The target is a bacterial polymer-forming cytoskeletal protein.

Target sequence: MANTTIGSSIVIEGEITSQEAVVVQGTVKGKIETSQSVFVENSATVEADVTGESVEVSGNVTGNVDAQTRVEIKAEGSMVGDVKSPRILIADGARYKGSIDMGQ

Starting nanobody, numbered sequentially along the chain: QVQLQESGGGLVQAGGSLRLSCKASGIFLSSSQVTWYRQAPGKERELVALIVGEVGSYTVDSVKGRFTISRDNVQNTVYLEMNNLKPEDTAVYYCNAYDYRLEQDYWGQGTQVTVSS

The predicted pose of the binder on its target:
Amino acid sequence: MANTTIGSSIVIEGEITSQEAVVVQGTVKGKIETSQSVFVENSATVEADVTGESVEVSGNVTGNVDAQTRVEIKAEGSMVGDVKSPRILIADGARYKGSIDMGQ
Amino acid sequence: QVQLQESGGGLVQAGGSLRLSCKASGIFLSSSQVTWYRQAPGKERELVALIVGEVGSYTVDSVKGRFTISRDNVQNTVYLEMNNLKPEDTAVYYCNAYDYRLEQDYWGQGTQVTVSS
Repeated sequence: MANTTIGSSIVIEGEITSQEAVVVQGTVKGKIETSQSVFVENSATVEADVTGESVEVSGNVTGNVDAQTRVEIKAEGSMVGDVKSPRILIADGARYKGSIDMGQ
Repeated sequence: QVQLQESGGGLVQAGGSLRLSCKASGIFLSSSQVTWYRQAPGKERELVALIVGEVGSYTVDSVKGRFTISRDNVQNTVYLEMNNLKPEDTAVYYCNAYDYRLEQDYWGQGTQVTVSS
């Protein structure tokens, strides 16, 4: 399984385009787009629009998230923005503010 | 054994209102994510609204301001209040309860909503 990992000390301002899973442990501002899954780990700060097959939020996201299959906001996760996906899971304990929409 | 039972569907004229209920036994809806989905003939099932414990309640943009999801913990029931119904709201409505601890979905049988023009 191939991943692109943005380590916890990395700060990116720009656009990330990938065909692999993207694992964020550091800071991304701008845009993340991949055909695979995006994992925003608990150390991560993402101020970006995120597009992926699935998106899992355990850290902090500010921006809109568009997922082809599902978005999951874990109990430790925090997100402000709109979520578009056919399946949306928001764990009890998660902090979410924004609008949801069906992904179709 | 876990059961979800939807009720409250029926035939209504455009502009009308219905309240759907999803009553659970065998699980507590207060500790689950409860999601209403709908499926029109020949279409994919689509998310309509969800409610999660202390996080809150959410509706998709196409029904925002018309549909409200709520929970009664005493009755172990989740409701979908549907106002100003339109023919495009015609579908079978399903409730889903997702248990985070077991990572398991439970589904009701569905209730038909038909909105005539």

All structures and effects described here are computational predictions, and none has been confirmed by experiment.

## Mutant 1

The nanobody mutations Q33E, Y58W and Y98D are predicted to impair binding severely relative to the starting design, the initial baseline. In that design, Q33 hydrogen-bonds to the backbone of target I88 and I90, and both Q33 and Y98 rest against target L89. Y58 lies against target I90, Y96 and I100 and hydrogen-bonds to the Y96 backbone. The mutant has no reliable pose, perhaps because two acids now flank a leucine.

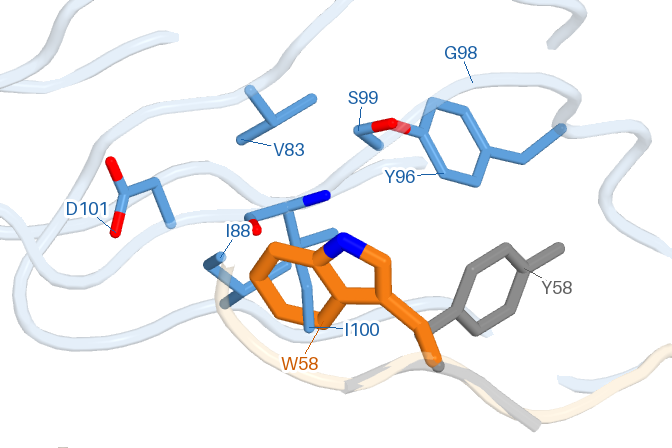
Y58W overlaid on the baseline pose near target I88, Y96 and I100, with the old side chain gray, the new one orange and target residues blue. These views use one predicted model apiece and draw its polar contacts as dashes; some don't hold up in repeat predictions, and the text doesn't count them.

## Mutant 2

With V55D, Y98L and Y100F, the nanobody is a much poorer predicted binder. Baseline V55 only grazes target residues 90–94, while Y100 contacts target I90 and A91 and hydrogen-bonds to the I90 backbone. The mutant cannot be placed with confidence. An aspartate near target D92 and a smaller side chain over target L89 are both possible causes.

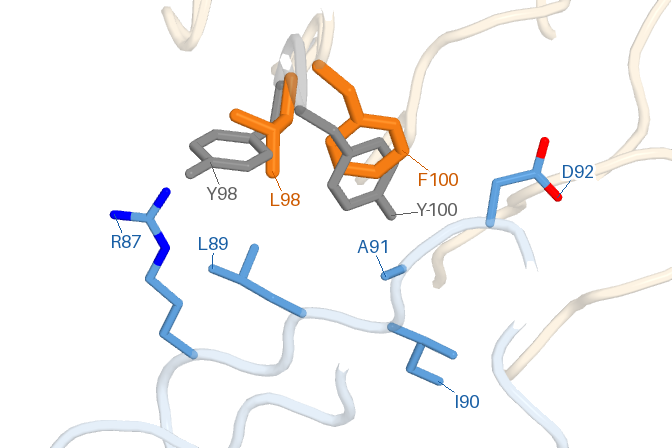
Y100F and Y98L superimposed on the baseline pose beside target L89, I90 and A91.

## Mutant 3

Y58S with Y100W is expected to hurt greatly. Serine cannot match the reach of Y58 across target I90, Y96 and I100, and tryptophan changes the ring that meets target A91. No dependable pose emerges to distinguish these effects.

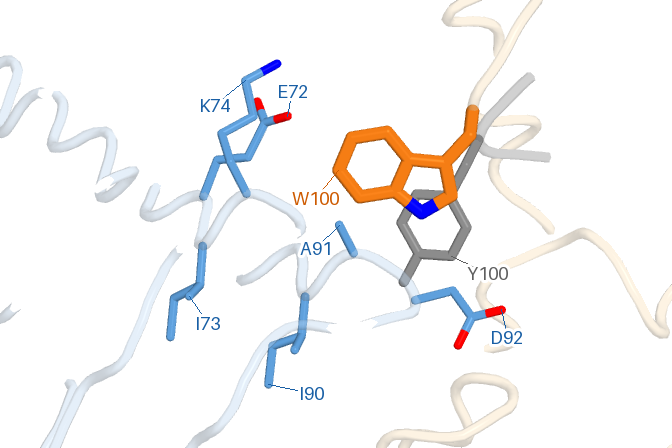
Y100W with target E72, I90 and A91.

## Mutant 4

E54Y and T59D together are predicted to be strongly deleterious. In CDR2, E54 and T59 merely brush target D92 and I100, respectively. Such marginal contacts do not explain why the mutant's binding mode becomes uncertain.

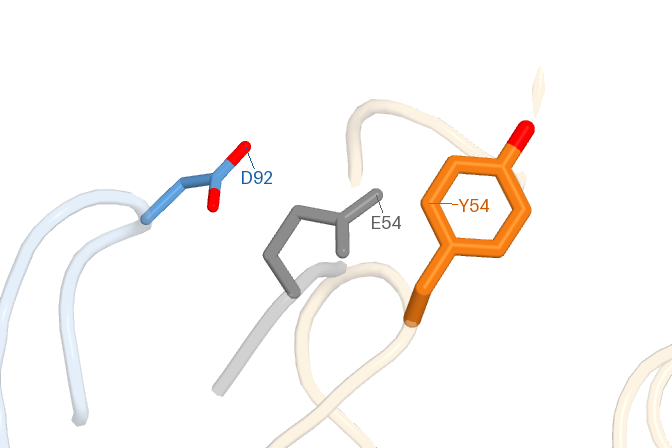
E54Y overlaid on the baseline pose near target D92.

## Mutant 5

Combining Q33W, Y58I and T59W gives a far poorer predicted binder, with no settled pose. Glutamine's amide can both donate and accept hydrogen bonds, which suits the backbone of target I88 and I90, whereas tryptophan cannot do both. The mutant also loses the ring at 58 and adds bulk near target I100.

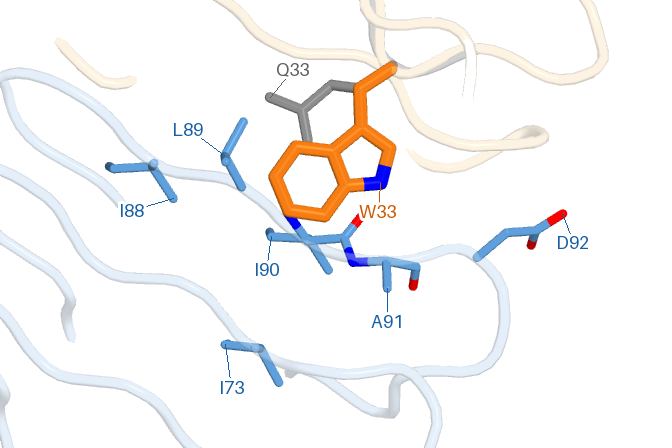
Q33W superimposed on the baseline pose beside target I88, L89 and I90.

## Mutant 6

Y58D, T59S and Y100T are predicted to impair binding heavily. Short polar side chains replace the tyrosines that meet target I90, alongside a modest trim at 59. The pose is unresolved, but aspartate is plausibly a poor partner for the nonpolar faces of target Y96 and I100.

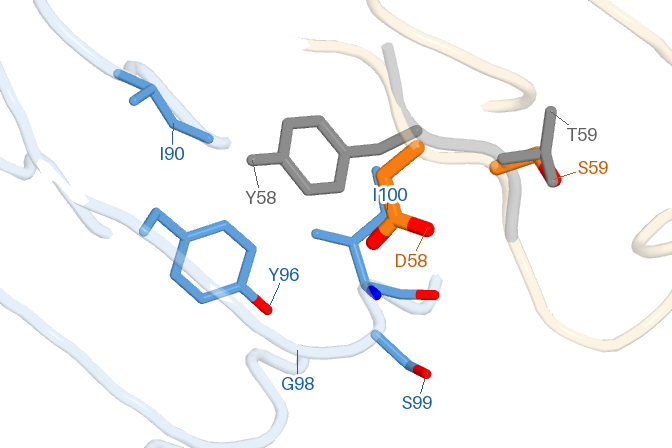
Y58D and T59S overlaid on the baseline pose near target Y96 and I100.

## Mutant 7

The set L50M, Y58T and Y98A is expected to hurt badly. Baseline L50 sits against target I88 and I100. Methionine keeps that position hydrophobic, so the loss of the rings covering target Y96 and L89 seems the likelier problem, although no reliable pose is available to check.

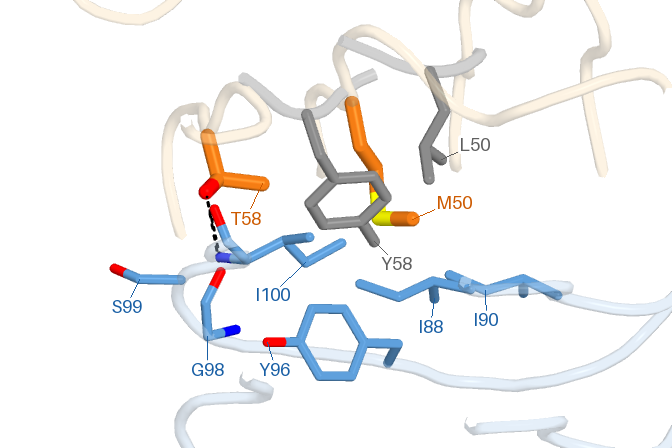
Y58T and L50M with target I88, Y96 and I100.

## Mutant 8

A nanobody carrying Y58A, Y100T and D105N is a much poorer predicted binder. Besides removing two aromatic side chains, these mutations neutralize D105, which forms a salt bridge with target R87. Any of these losses could leave the mutant without a well-defined pose.

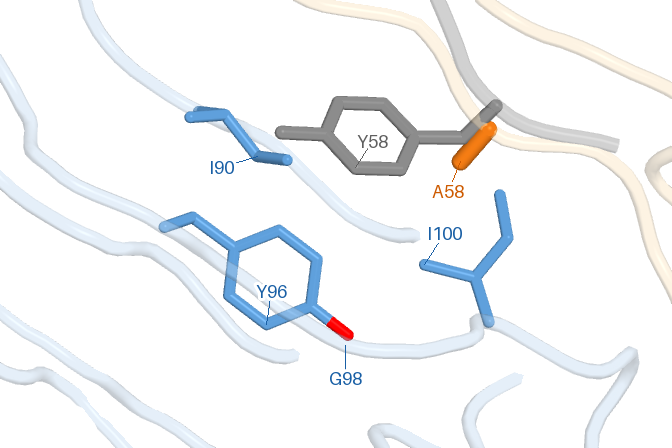
Y58A superimposed on the baseline pose beside target I90, Y96 and I100.

## Mutant 9

V55Y plus Y98I is predicted to be highly deleterious, and the mutant's placement is uncertain. Tyrosine at 55 may crowd the target loop around A91–A94. Isoleucine at 98 is hydrophobic but may cover target L89 less well than a flat ring.

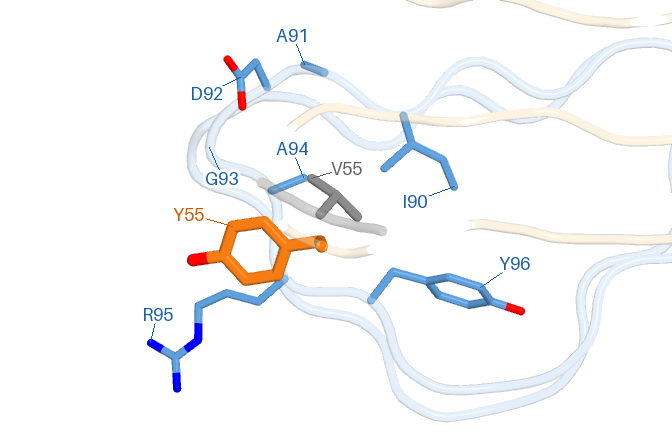
V55Y overlaid on the baseline pose along target I90 to Y96.

## Mutant 10

V52W, Y98D and Y100W are predicted to impair binding, though less severely than the preceding sets. The pose shifts. Where V52 touched target I90 and D92, W52 meets I90 and Y96 and hydrogen-bonds to the A94 backbone. D98 keeps target L89 and forms a salt bridge with R87. W100 trades its target I90 contacts for E72 while retaining A91.

Elsewhere, Y58 reaches target S99, and E54 gains a backbone hydrogen bond to target D92 but brings like charges together. L50, Y58 and E46 lose target I88, I90 and M102, respectively, which may outweigh the gains.

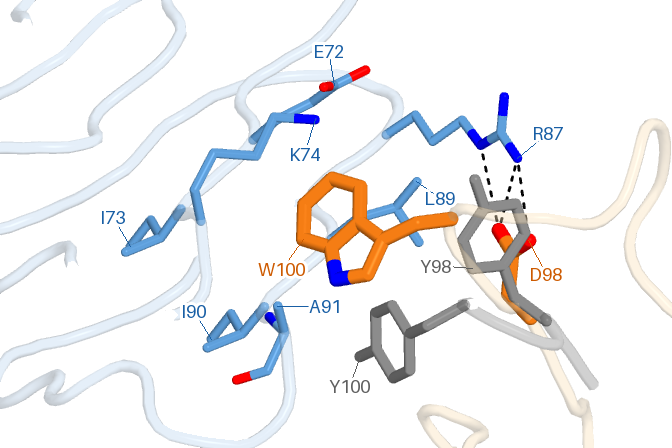
Y100W and Y98D with target E72, R87, L89 and A91.

## Mutant 11

The conservative pair V52I and Y98F is expected to hurt substantially, leaving no trustworthy pose. It adds one carbon beside target I90 and D92 and removes a hydroxyl from the ring on target L89. The baseline contacts do not account for so large an effect.

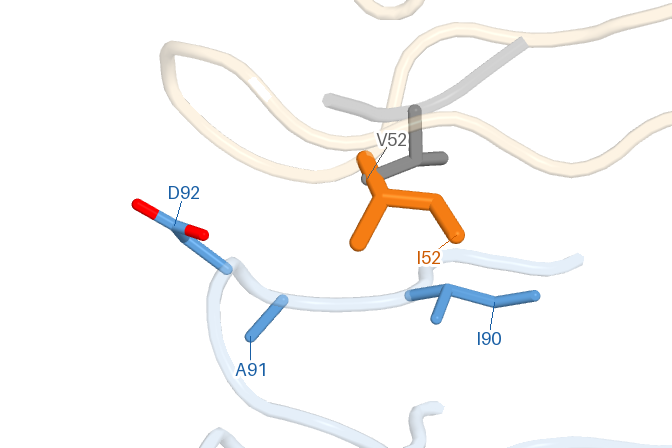
V52I with target I90, A91 and D92.

## Mutant 12

F28I, Y58F and Y100F are predicted to improve binding, and this mutant becomes the baseline. F58 retains target I90, Y96 and I100, and F100 retains I90 and A91. Both tyrosine hydrogen bonds disappear, while E54 gains a backbone hydrogen bond to target D92. Position 28, in CDR1, has no stable target contact before or after.

The rings thus appear to matter more than their hydroxyls, although no single mutation can be credited. Y100F also occurs in mutant 2, whose other mutations now look more suspect.

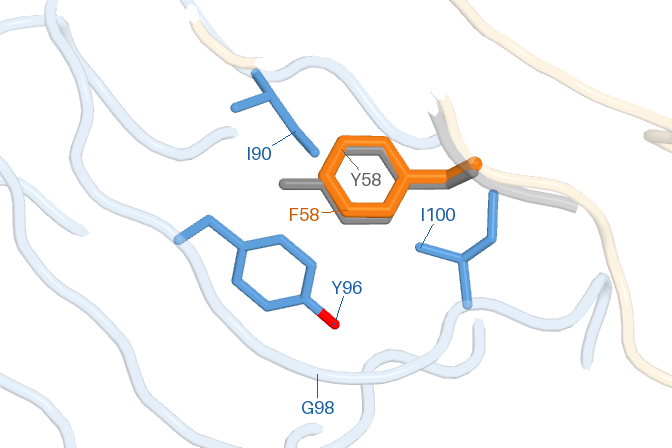
Y58F with target I90, Y96 and I100.

## Mutant 13

Adding Q33S, E54Y and F58I yields a far poorer predicted binder than the new baseline. S33 loses the hydrogen bonds to the target I88 and I90 backbone, and I58 keeps target Y96 and I100 but loses I90. Y54 preserves the backbone bond to target D92, contacts G93 and R95, and hydrogen-bonds to R95. V55 gains target Y96, and F100 gains E72 and L89. These additions apparently cannot offset the losses, among which the glutamine's bonds may matter most.

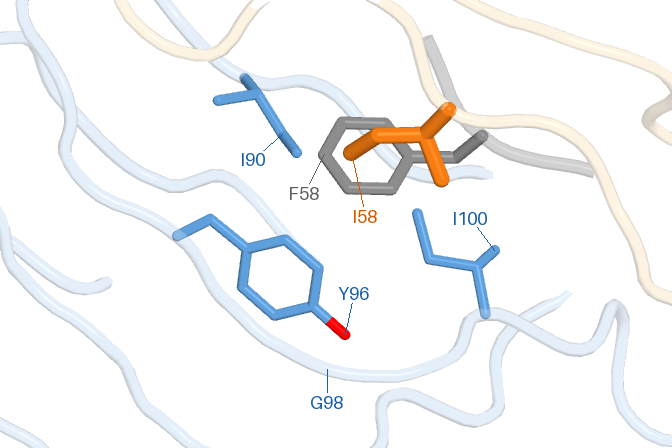
F58I with target I90, Y96 and I100.

## Mutant 14

G53N with E54K is predicted to be beneficial, and both mutations enter the baseline. N53, like the glycine, only skims target D92. K54 keeps the backbone hydrogen bond to D92 and now also lies against it. Replacing an acid with a base beside this aspartate may help, although no salt bridge is modelled. F58 loses target I90, so that contact appears dispensable.

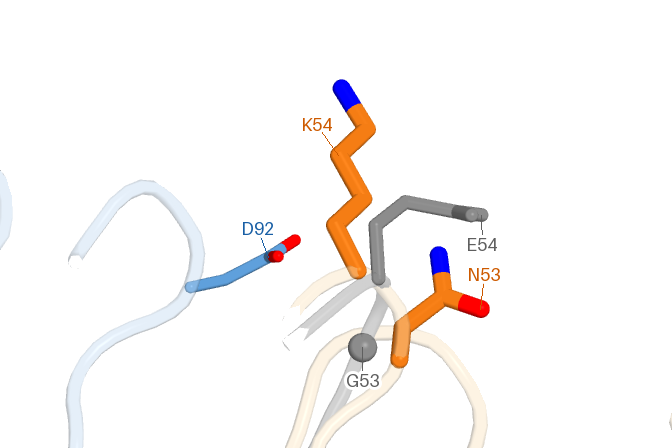
E54K and G53N beside target D92.

## Mutant 15

F58Y, Y98W and F100H are expected to hurt considerably, and no convincing pose is found. Tyrosine at 58 is compatible with the starting pose, so suspicion falls more on CDR3. There, tryptophan enlarges the ring on target L89, and polar histidine replaces a phenylalanine that by now contacts target L89, I90 and A91.

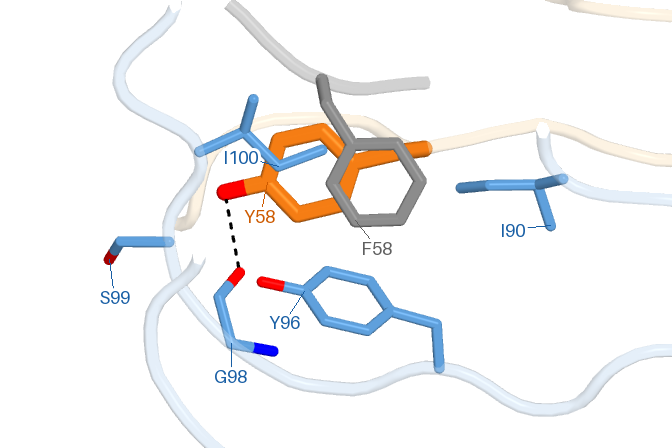
F58Y with target I90, Y96 and I100.

## Mutant 16

V52T, S57A and R101S make a better predicted binder and are carried forward. T52 keeps target I90 but gives up D92, which N53 now contacts and hydrogen-bonds to. Threonine has roughly valine's shape with a polar hydroxyl, and may let CDR2 settle better against this acidic loop. Positions 57 and 101 have no persistent target contact in either design, though indirect effects remain possible.

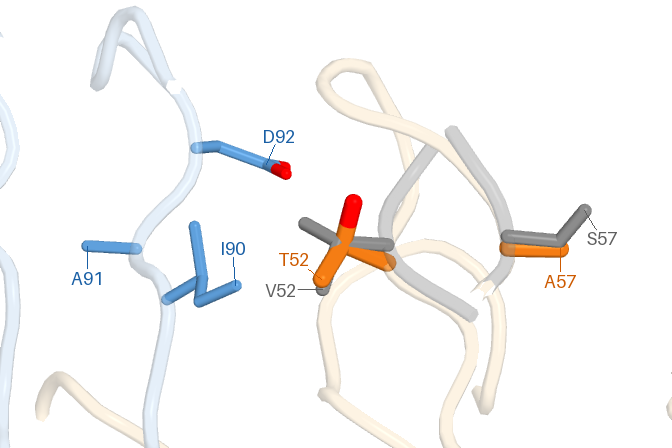
V52T and S57A near target I90, A91 and D92.

## Mutant 17

Introducing K54R, T59L and D105Q is predicted to impair binding sharply. In this baseline, K54 and T59 only lightly touch target D92 and I100, whereas D105 pairs with target R87. Losing that salt bridge is a plausible cause, but the mutant's pose is too uncertain to tell.

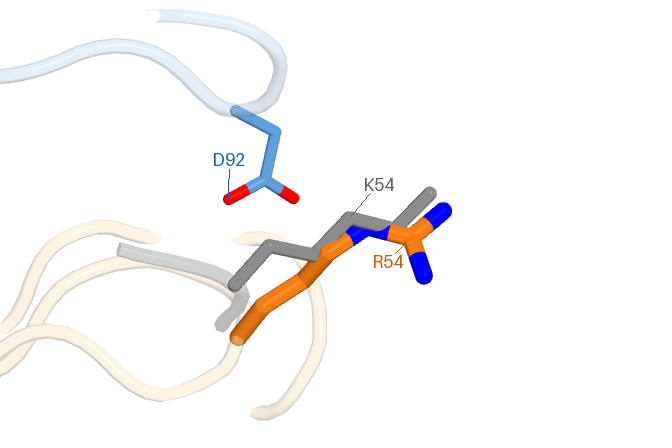
K54R superimposed on the baseline pose near target D92.

## Mutant 18

L50S, N53Y and D105N are predicted to be severely deleterious, with no clear binding mode. Serine removes the nonpolar bulk facing target I88 and I100, tyrosine replaces the amide bonded to target D92, and asparagine cancels the charge opposite target R87. Their separate contributions are unknown.

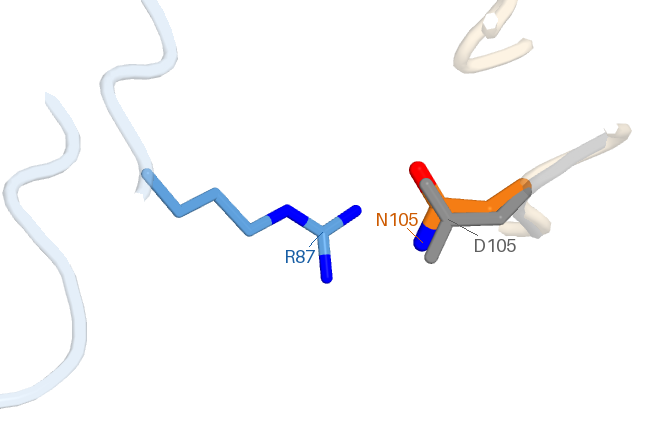
D105N overlaid on the baseline pose beside target R87.

## Selected design

The best design is mutant 16, which carries F28I, V52T, G53N, E54K, S57A, Y58F, Y100F and R101S. It is a far better predicted binder than the starting nanobody, and its interface is modelled with confidence.

Final sequence: QVQLQESGGGLVQAGGSLRLSCKASGIILSSSQVTWYRQAPGKERELVALITNKVGAFTVDSVKGRFTISRDNVQNTVYLEMNNLKPEDTAVYYCNAYDFSLEQDYWGQGTQVTVSS

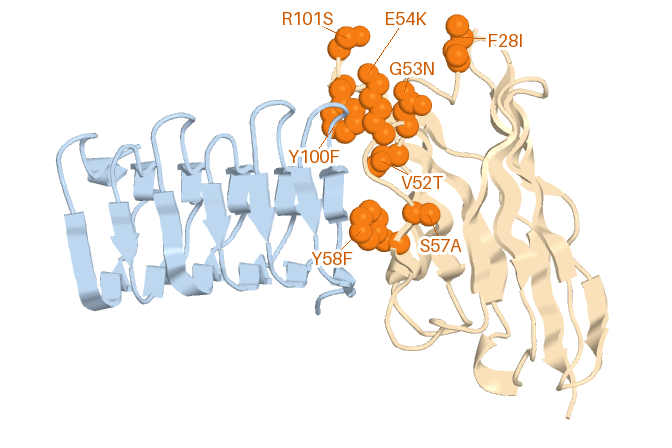
The final complex, with the target pale blue, the nanobody pale orange and side chains that differ from the start as orange spheres.

## What the predictions favor

The predictions favor nonpolar cover for the target's strand residues I88, L89, I90, Y96 and I100. Nanobody L47 and L50 meet target I88, L50 and F58 meet I100, and F58 also covers Y96. In CDR3, Y98 rests on target R87 and L89, and F100 spans L89 to A91. Phenylalanine suffices at 58 and 100, whereas every mutant replacing Y98, even with another aromatic, is a poorer predicted binder.

Polar anchors complete the site: Q33 against the backbone of target I88 and I90, an acid at 105 opposite target R87, and N53 bonded to target D92. Near that loop, the favored design has compact side chains at 52 and 55 and lysine at 54. In the framework, K64 hydrogen-bonds to target S99, while D61 remains close to the like-charged target D101, an untested position.

The predictions argue against small or charged replacements for the aromatic residues, added bulk at 52 or 55, neutralizing D105, and altering Q33, L50 or T59. Because every mutant combines mutations, these preferences are inferences from groups of changes.